Let me start with the target, a carboxypeptidase regulatory-like domain-containing protein; what we have may be just one domain of it. The binder is a small designed protein of 91 residues. Everything I describe, the structures as well as the gains and losses in binding, comes out of a computational model, and nobody has observed it at the bench.

Here is the target: MNKRIERCTMAAAMALGTLAFAGCLTTAQAAMPAVQHQGSVQYVSGGIGLDESESMKAAAKDYPLALTFAAQRDGKADYVADVAVTITDSHGKQVLRAESQGPYLLVKLPPGSYKVSATYNGKAQERAVNVQNSGTARAVFEWK

And here is the design we begin from: DESDFENRLPLMAEVTAPSEEAARRKLRRIISEVKDPKRDVQLWARFAGEKKPFTYRVPAEEWRRIRSSKEEAEKFIDRIIEFLKEAEKEQ

The predicted pose of the binder on its target:
Amino acid sequence: MNKRIERCTMAAAMALGTLAFAGCLTTAQAAMPAVQHQGSVQYVSGGIGLDESESMKAAAKDYPLALTFAAQRDGKADYVADVAVTITDSHGKQVLRAESQGPYLLVKLPPGSYKVSATYNGKAQERAVNVQNSGTARAVFEWK
Amino acid sequence: DESDFENRLPLMAEVTAPSEEAARRKLRRIISEVKDPKRDVQLWARFAGEKKPFTYRVPAEEWRRIRSSKEEAEKFIDRIIEFLKEAEKEQ
């Protein structure tokens, strides 16, 4: 019995091929939301829950643009979602339009100047950001 | 600046559960996993299928009290379950 179980288990483990890597990757990548696409723009939206929130914070350095959304409630900043985000390039072309699914939005964009418009509960804020060849441009939107 | 902003942000915890029993299990797990927060805990909670979670912020000192005994933890959980049931009725 044990030998038959071990052969099936070993065959499954060899077929998976990645069992040794699961332990190395589980903390950050297992908690990341799926990468989404809008045209040539890749982005990740999320950060709800202990593991996902920490994983997205850690992953921000790997993205040219990282956005954080919060609102004050009773004088303290709370994370928010359902933020309508529009990113336009320096020519006025809309390169992304998304509704945030959590407090973090990580976006891959070519180097350049962009305007980020974020609307939460009908209140819009706009920030100019510059995306460089390396590093991460960061913008925090806080509604009071 | 952004470092000041992050110092003001809570830990982000979430409960989406299909039943009261599942919600209680998840809340107990969160209470056990967050042992000594230096920050407040923001909780998003809803029963599965509900569109609107409620948000509830727990100050760090209150969280330490919630963890101080099983009795305090269960009182907190009972209160969250009451909020979940109130929210369900308003859907």
């Amino acid at each position: 019995m044990n030998k038959r179980i071990e052969r099936c288990t070993m065959a499954a483990a060899m077929a998976l091929g990645t069992l040794a890597f699961a332990g190395c990757l589980t903390t950050a990548q297992a908690a990341m939301p799926a990468v989404q696409h809008q045209g040539s723009v890749q982005y990740v939206s999320g950060g709800i829950g202990l593991d996902e929130s920490e994983s997205m914070k850690a992953a921000a350095k790997d993205y040219p643009l990282a956005l954080t959304f919060a609102a004050q409630r009773d004088g303290k900043a709370d994370y928010v979602a359902d933020v309508a985000v529009t990113i336009t390039d320096s020519h006025g072309k809309q390169v992304l339009r998304a509704e945030s699914q959590g407090p973090y939005l990580l976006v891959k964009l070519p180097p350049g100047s962009y305007k980020v418009s974020a609307t939460y509960n009908g209140k819009a804020q706009e920030r100019a950001v510059n995306v460089q060849n390396s590093g991460t441009a960061r913008a925090v939107f806080e509604w009071k | 600046d952004e470092s000041d902003f992050e110092n003001r942000l809570p830990l982000m915890a979430e409960v989406t559960a299909p039943s009261e029993e599942a919600a209680r299990r998840k809340l107990r797990r969160i209470i056990s996993e967050v042992k000594d927060p230096k920050r407040d805990v923001q909780l998003w909670a809803r029963f599965a299928g509900e569109k609107k979670p409620f948000t509830y912020r727990v100050p760090a000192e209150e969280w330490r009290r919630i963890r101080s005994s099983k009795e305090e933890a269960e009182k907190f959980i009972d209160r969250i379950i009451e909020f979940l049931k109130e929210a369900e009725k308003e859907q």

In the modelled complex, the binder uses its first helix, its strands and the loops between them. On helix 1, E2 and F5 rest against the target's V140, and R8 pairs its positive charge with the target's E142. Just after the helix, L9 and P10 lean on the target's Y79. On strand 1, M12 touches I48 and Y79, and its backbone hydrogen-bonds with the backbone of L50. On the far side, D40 forms a salt bridge with K76, Q42 and R57 work along the stretch from K76 to Y79, and W44 covers I48 and A81. This design is our first template, and every variant is compared with the template of the moment.

The first variant carries E14L/R57Y. E14, on strand 1, lies against the target's I48. R57, on strand 3, does more: it pairs with D78, hydrogen-bonds to the backbone of A77, and rests along K76 despite their like charges. With E14L/R57Y, binding is predicted to weaken greatly, and the template stays. The model no longer finds a dependable placement for the binder, so there are no new contacts to read. A likely contribution is that tyrosine has no positive charge to offer D78, though the two edits can't be separated.

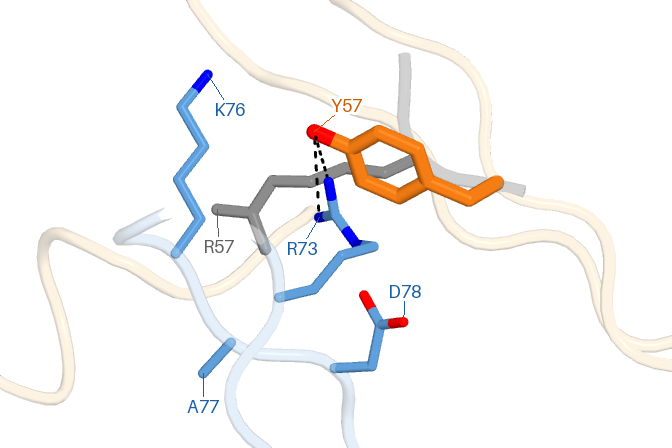
Close-up of R57Y, with the old side chain in gray, the new one in orange, and target residues R73, K76, A77 and D78 in blue. These views use one predicted model apiece and draw its polar contacts as dashes; the discussion ignores those that don't recur across predictions.

Now P10I/K70E. P10 sits in the loop after helix 1, against the target's Y79. K70, on helix 4, has no lasting contact with the target. If this binder is edited by P10I/K70E, it is predicted to bind the target far less strongly, so the template is unchanged. Again the docked arrangement is lost. Isoleucine is greasy enough for Y79, so lost greasiness isn't the answer, and the contacts don't tell us what is.

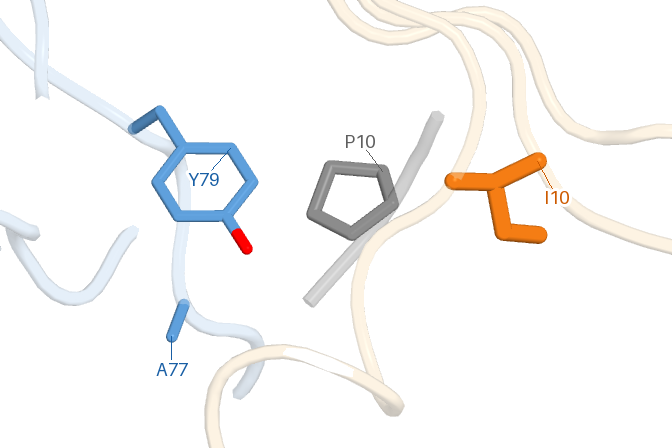
Close-up of P10I beside target residues A77 and Y79.

Next, I30D/D40W. I30, on helix 2, only grazes the target's L50. D40, in the loop before strand 2, holds the salt bridge with K76. Entry for the I30D/D40W variant of this binder. Predicted verdict: badly impaired binder. We keep the template. No reliable pose comes back, but tryptophan cannot replace the negative charge that K76 was paired with, and that may be part of the loss.

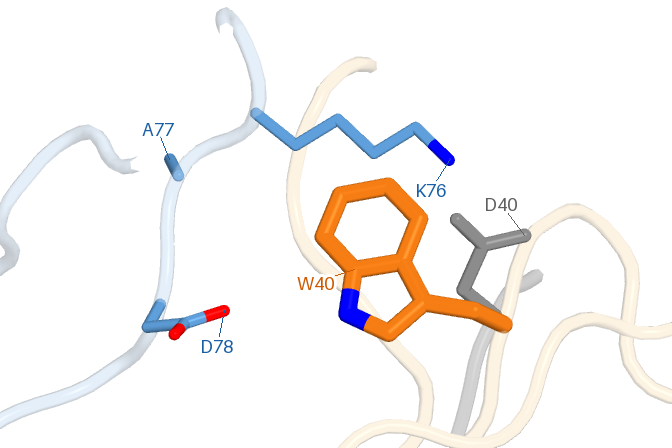
Close-up of D40W near target residues K76, A77 and D78.

Consider W44A/R57W. W44, on strand 2, covers the target's I48 and A81, while R57 has the D78 salt bridge and the A77 backbone hydrogen bond we met earlier. Swap in W44A/R57W and the binder is predicted to end up much weaker. The template stands, and the model can't place this variant with confidence. The likely reason is a double loss: alanine is too small to cover what tryptophan covered, and the new tryptophan lacks arginine's charge.

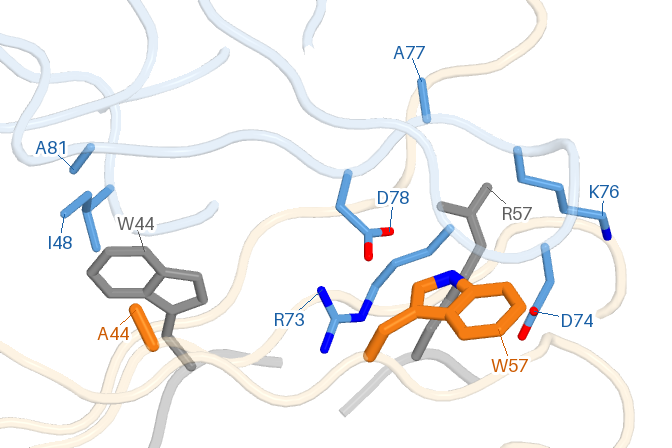
Close-up of R57W and W44A, with target residues I48, R73, D74, K76, A77, D78 and A81.

Then P10F/Q42F. P10 is on Y79 again. Q42, on strand 2, touches D78 and Y79, and its side chain hydrogen-bonds to the backbone of Y79. P10F/Q42F may render the binder, relative to the template, far less potent at binding the target, by the model's prediction. We stay with the template. The pose falls apart, and one plausible factor is that phenylalanine at 42 cannot make glutamine's hydrogen bond.

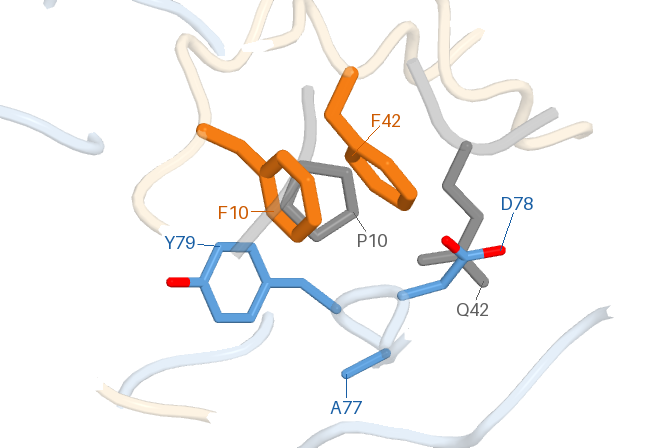
Close-up of P10F and Q42F around target residues A77, D78 and Y79.

M12F/Q42K comes next. M12 touches I48 and Y79, and its backbone bonds to L50. Q42 has the contacts just described. Predicted interface score for M12F/Q42K against the target: likely far worse than that of the template, which therefore remains. No settled arrangement survives. Lysine at 42 adds a positive charge close to a surface that already carries K76 and R73, so repulsion may contribute, but M12F could matter just as much.

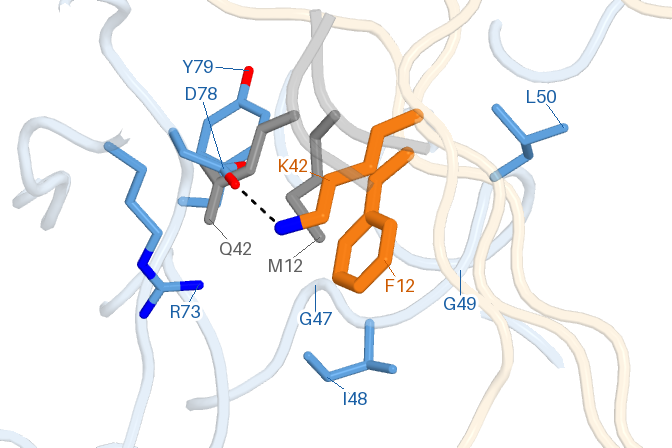
Close-up of M12F and Q42K among target residues G47, I48, G49, L50, R73, D78 and Y79.

Here is I30V/R39E. I30 grazes L50. R39, in the loop before strand 2, has a salt bridge with the target's E54 and sits near K57, a like charge. With I30V/R39E, binding is predicted to weaken, clearly but not drastically, and the template holds. This time the binder stays docked. Neither V30 nor E39 keeps a steady contact, and A13 and V34 both come away from L50, while M12 gains P103 and W44 gains Y79. The simplest inference is that a negative side chain at 39 cannot pair with E54, and it doesn't find K57 instead.

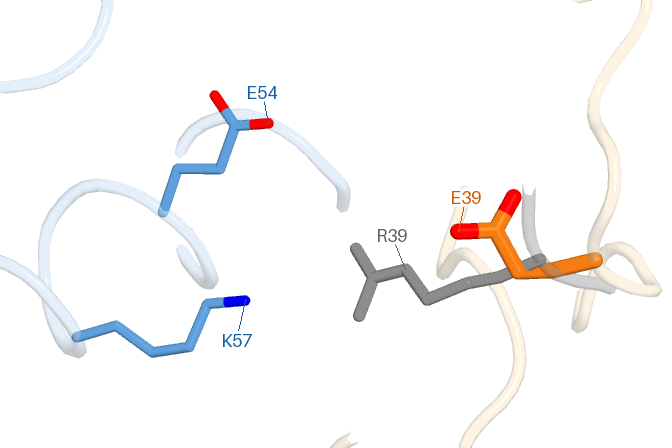
Close-up of R39E near target residues E54 and K57.

M12Y/D40H touches two familiar places: M12 against I48 and Y79, and D40 paired with K76. If this binder is edited by M12Y/D40H, the prediction is that it will bind the target far less strongly. The template carries on, and the model has no trustworthy pose for this variant. Histidine doesn't supply aspartate's negative charge, which may cost the K76 pairing. What tyrosine does at 12 stays unresolved.

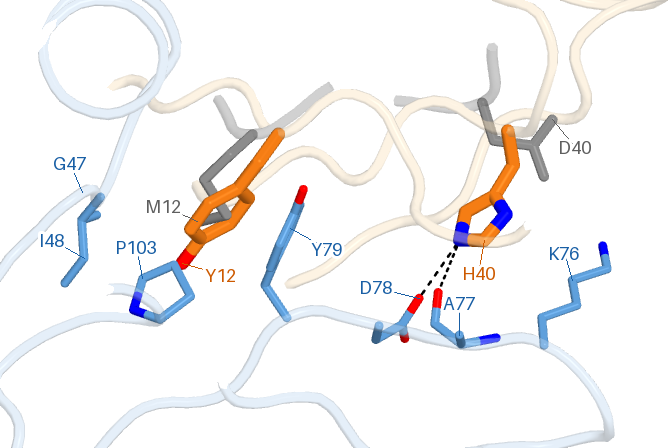
Close-up of M12Y and D40H beside target residues G47, I48, K76, A77, D78, Y79 and P103.

With M12A/Q42F, the side chain on I48 and Y79 shrinks, and the glutamine bonded to the backbone of Y79 turns into an aromatic ring. Entry for the M12A/Q42F variant of this binder. Predicted verdict: severely impaired binder. The template is retained. The placement is lost once more, and the likely reasons are a smaller greasy contact at 12 and a missing hydrogen bond at 42, in proportions we can't know.

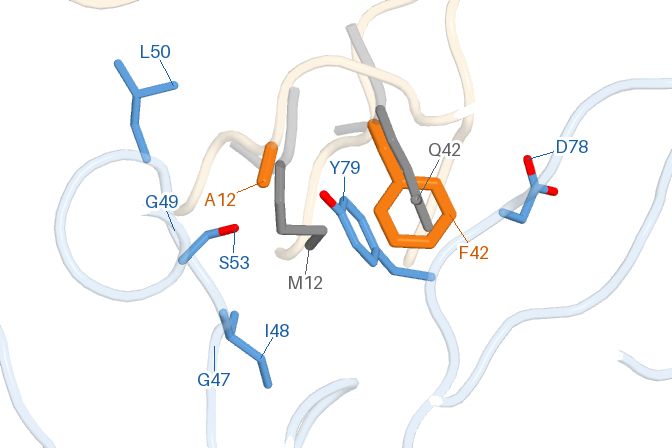
Close-up of M12A and Q42F with target residues G47, I48, G49, L50, S53, D78 and Y79.

E2K/A13Q moves to the start of the binder. E2, on helix 1, lies against R138 and V140; A13, on strand 1, lies against L50. Swap in E2K/A13Q and the binder is predicted to end up far weaker, so the template stays. The binder now sits differently. K2 has only a faint contact with R138, Q13 has only faint ones with G49 and L50, and M12 loses its backbone bond to L50. Bringing lysine up to R138 sets positive against positive, a likely part of the trouble.

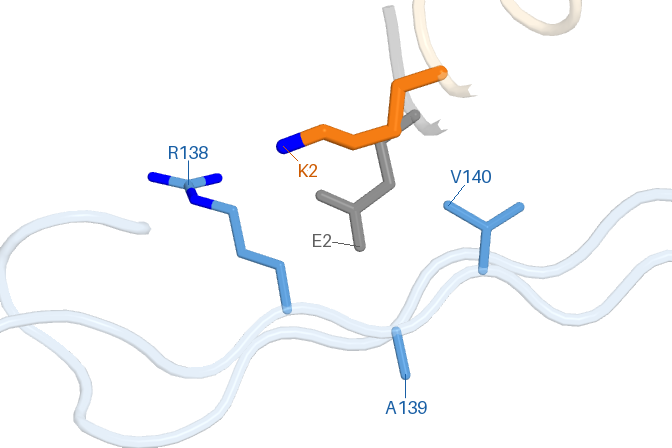
Close-up of E2K by target residues R138, A139 and V140.

Take L9R/D40Q. L9, in the loop after helix 1, rests on Y79, and D40 again holds K76. L9R/D40Q may render the binder, relative to the template, much less potent at binding the target, the model predicts. The template is kept, and no dependable pose emerges. Glutamine is polar but uncharged, so the salt bridge to K76 is gone, while arginine replaces a greasy side chain at Y79. Either may contribute.

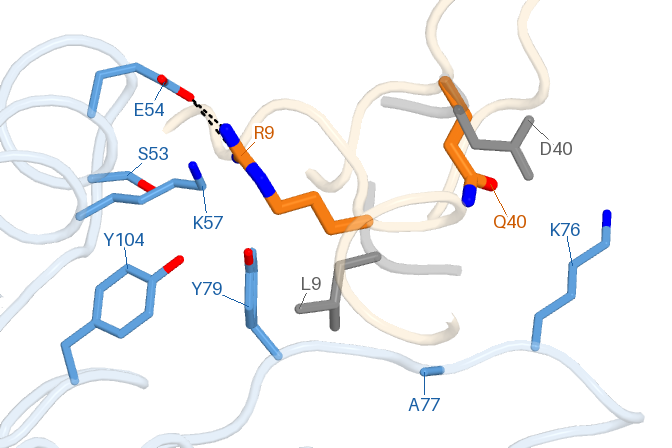
Close-up of L9R and D40Q near target residues S53, E54, K57, K76, A77, Y79 and Y104.

P10K/D40G pairs the loop proline on Y79 with the aspartate on K76. Predicted interface score for P10K/D40G against the target: likely far worse than that of the template, which we keep. The docked arrangement disappears. Glycine has no side chain to reach K76, and the lysine brings another positive charge to the same neighborhood, so unfavorable charge is a reasonable guess.

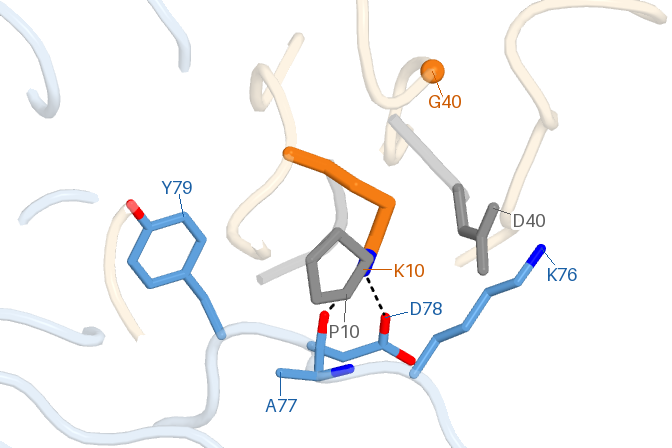
Close-up of P10K and D40G around target residues K76, A77, D78 and Y79.

Now F5M/M12V. F5, on helix 1, touches A70, V140 and E142. M12 has its contacts with I48 and Y79 and the backbone bond to L50. With F5M/M12V, binding is predicted to weaken sharply, leaving the template in place. Yet the binder remains docked, slightly moved. V12 keeps everything M12 had, M5 keeps V140 and E142 but loses A70, and A13 leaves L50. Those small losses don't really explain so large a drop.

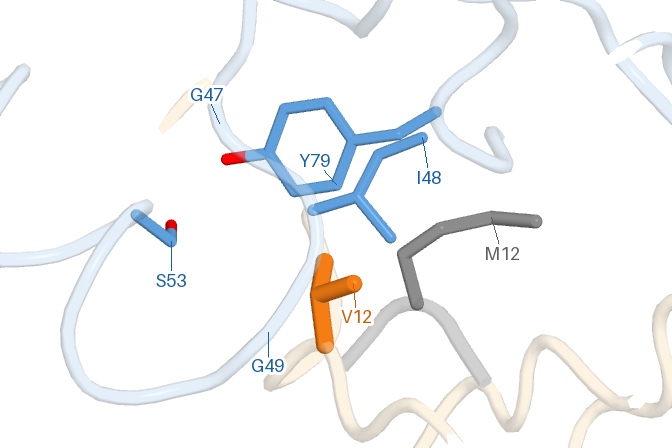
Close-up of M12V with target residues G47, I48, G49, S53 and Y79.

F5L/M12Q works at the same two positions, with the same starting contacts. If this binder is edited by F5L/M12Q, it is predicted to bind the target more strongly, a plain gain, and this variant becomes the new template. The binder shifts. L5 keeps A70 only. Q12 still touches I48 and Y79, and adds hydrogen bonds to the backbone of G47 and G49 and to S53. Elsewhere, E6 pairs with K57 and R8 reaches K76 and A77, while A13 and V34 let go of L50. The likely reason is that glutamine can hydrogen-bond where methionine's side chain offers little, though F5L came along too.

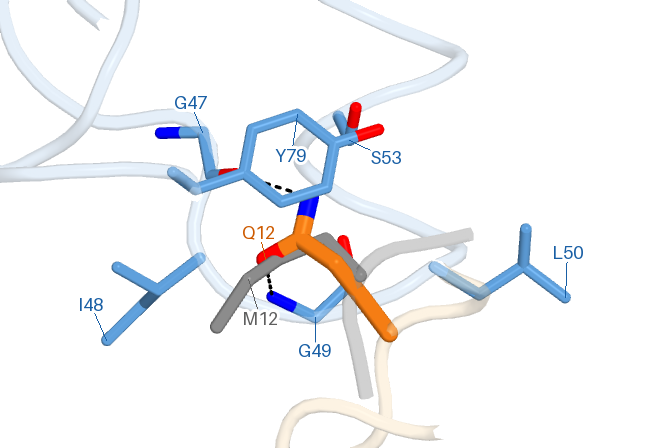
Close-up of M12Q among target residues G47, I48, G49, L50, S53 and Y79.

On this new template we try E14L/P53K. E14 lies against I48, and P53, in the loop before strand 3, lightly grazes the same residue. Entry for the E14L/P53K variant of this binder. Predicted verdict: heavily impaired binder. The F5L/M12Q template stays. Curiously, L14 and K53 both sit against I48. Q12, however, no longer touches I48, and E6 loses its salt bridge with K57. That lost charge pairing may contribute, but it hardly accounts for the size of the drop.

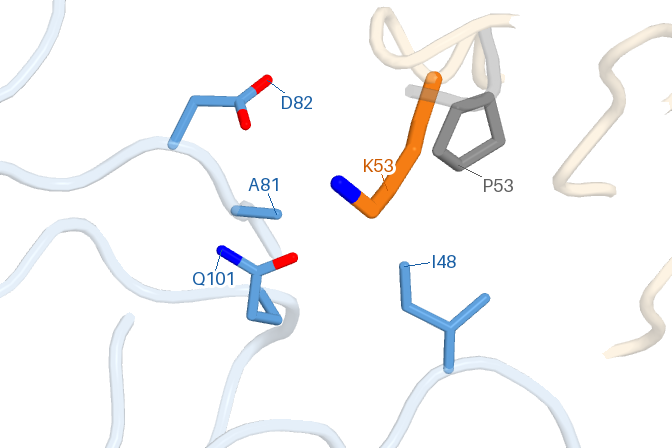
Close-up of P53K near target residues I48, A81, D82 and Q101.

E14Y/K52N keeps us nearby. E14 is on I48, and K52, in the loop before strand 3, forms salt bridges with D82 and E99. Swap in E14Y/K52N and the binder is predicted to end up much weaker; the template is unchanged. Y14 still touches I48, but N52 only brushes D82, and as the binder shifts, R8 gives up K76 and A77. Asparagine has no positive charge for those two acids, which is a likely part of the cost.

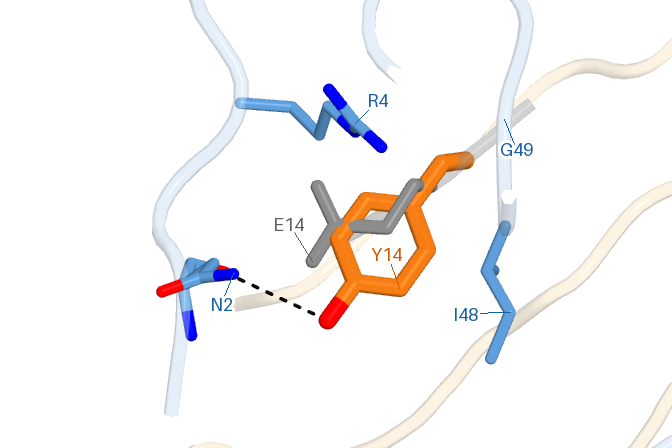
Close-up of E14Y with target residues N2, R4, I48 and G49.

T16V/P53Y edits strand 1 and that same loop. T16 has no steady contact with the target; P53 grazes I48. T16V/P53Y may render the binder, relative to the template, more potent at binding the target, by a plain margin in the model's prediction. It becomes the template. V16 still touches nothing on the target, Y53 now rests firmly against I48, and L9 gives up D78. The likely gain is tyrosine's larger aromatic surface on greasy I48, though any indirect help from T16V can't be ruled out.

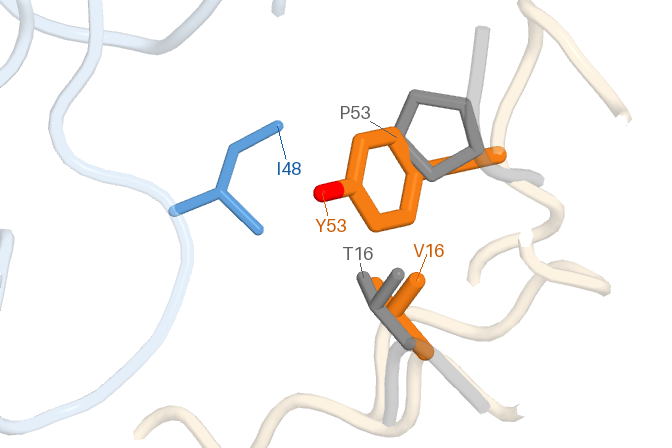
Close-up of P53Y and T16V by target residue I48.

So the best design overall is the starting binder with F5L/M12Q/T16V/P53Y, and it is predicted to bind far better than the design we began with.

Its sequence: DESDLENRLPLQAEVVAPSEEAARRKLRRIISEVKDPKRDVQLWARFAGEKKYFTYRVPAEEWRRIRSSKEEAEKFIDRIIEFLKEAEKEQ

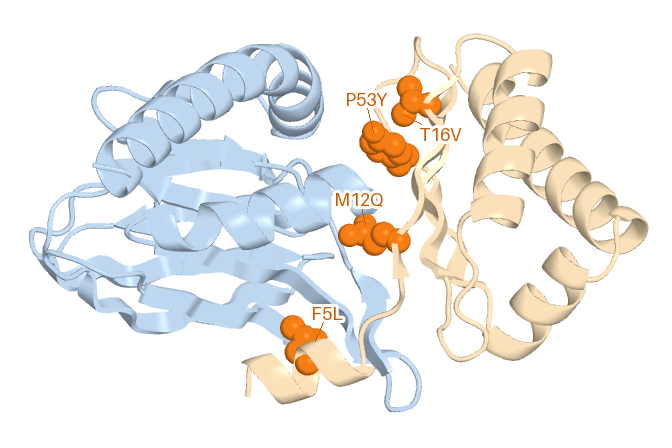
The whole final complex, with the target in pale blue, the binder in pale orange, and the side chains that differ from the start as orange spheres.

What does this target want from a binder? The predictions favor matching a surface that alternates between charged and greasy. Around K76 and D78, they favor a negative side chain at 40 and a positive one at 57: every replacement tried at either position does badly, though always with a partner edit. Between them, glutamine at 42 suits the backbone of Y79, and neither phenylalanine nor lysine stands in for it. Y79 itself is met by L9 and P10, and since isoleucine, phenylalanine and lysine all fail at 10 in combination, proline looks worth keeping.

Near I48, the predictions favor broad cover from W44 and an aromatic at 53, and a glutamine at 12 that can hydrogen-bond with G47, G49 and S53. Keep E14 too: leucine and tyrosine there still touch I48, yet their variants fare much worse, a reminder that contact alone doesn't guarantee a good prediction. On helix 1, leucine at 5 belongs to the favored combination, E2 faces R138, E6 faces K57 and R8 faces E142. In the loops, K52 is best left positive for D82 and E99, and R39 positive for E54. Above all, avoid setting like charges against each other or trading away a charge that already has a partner. Because the edits came in pairs, hold each of these lessons a little loosely.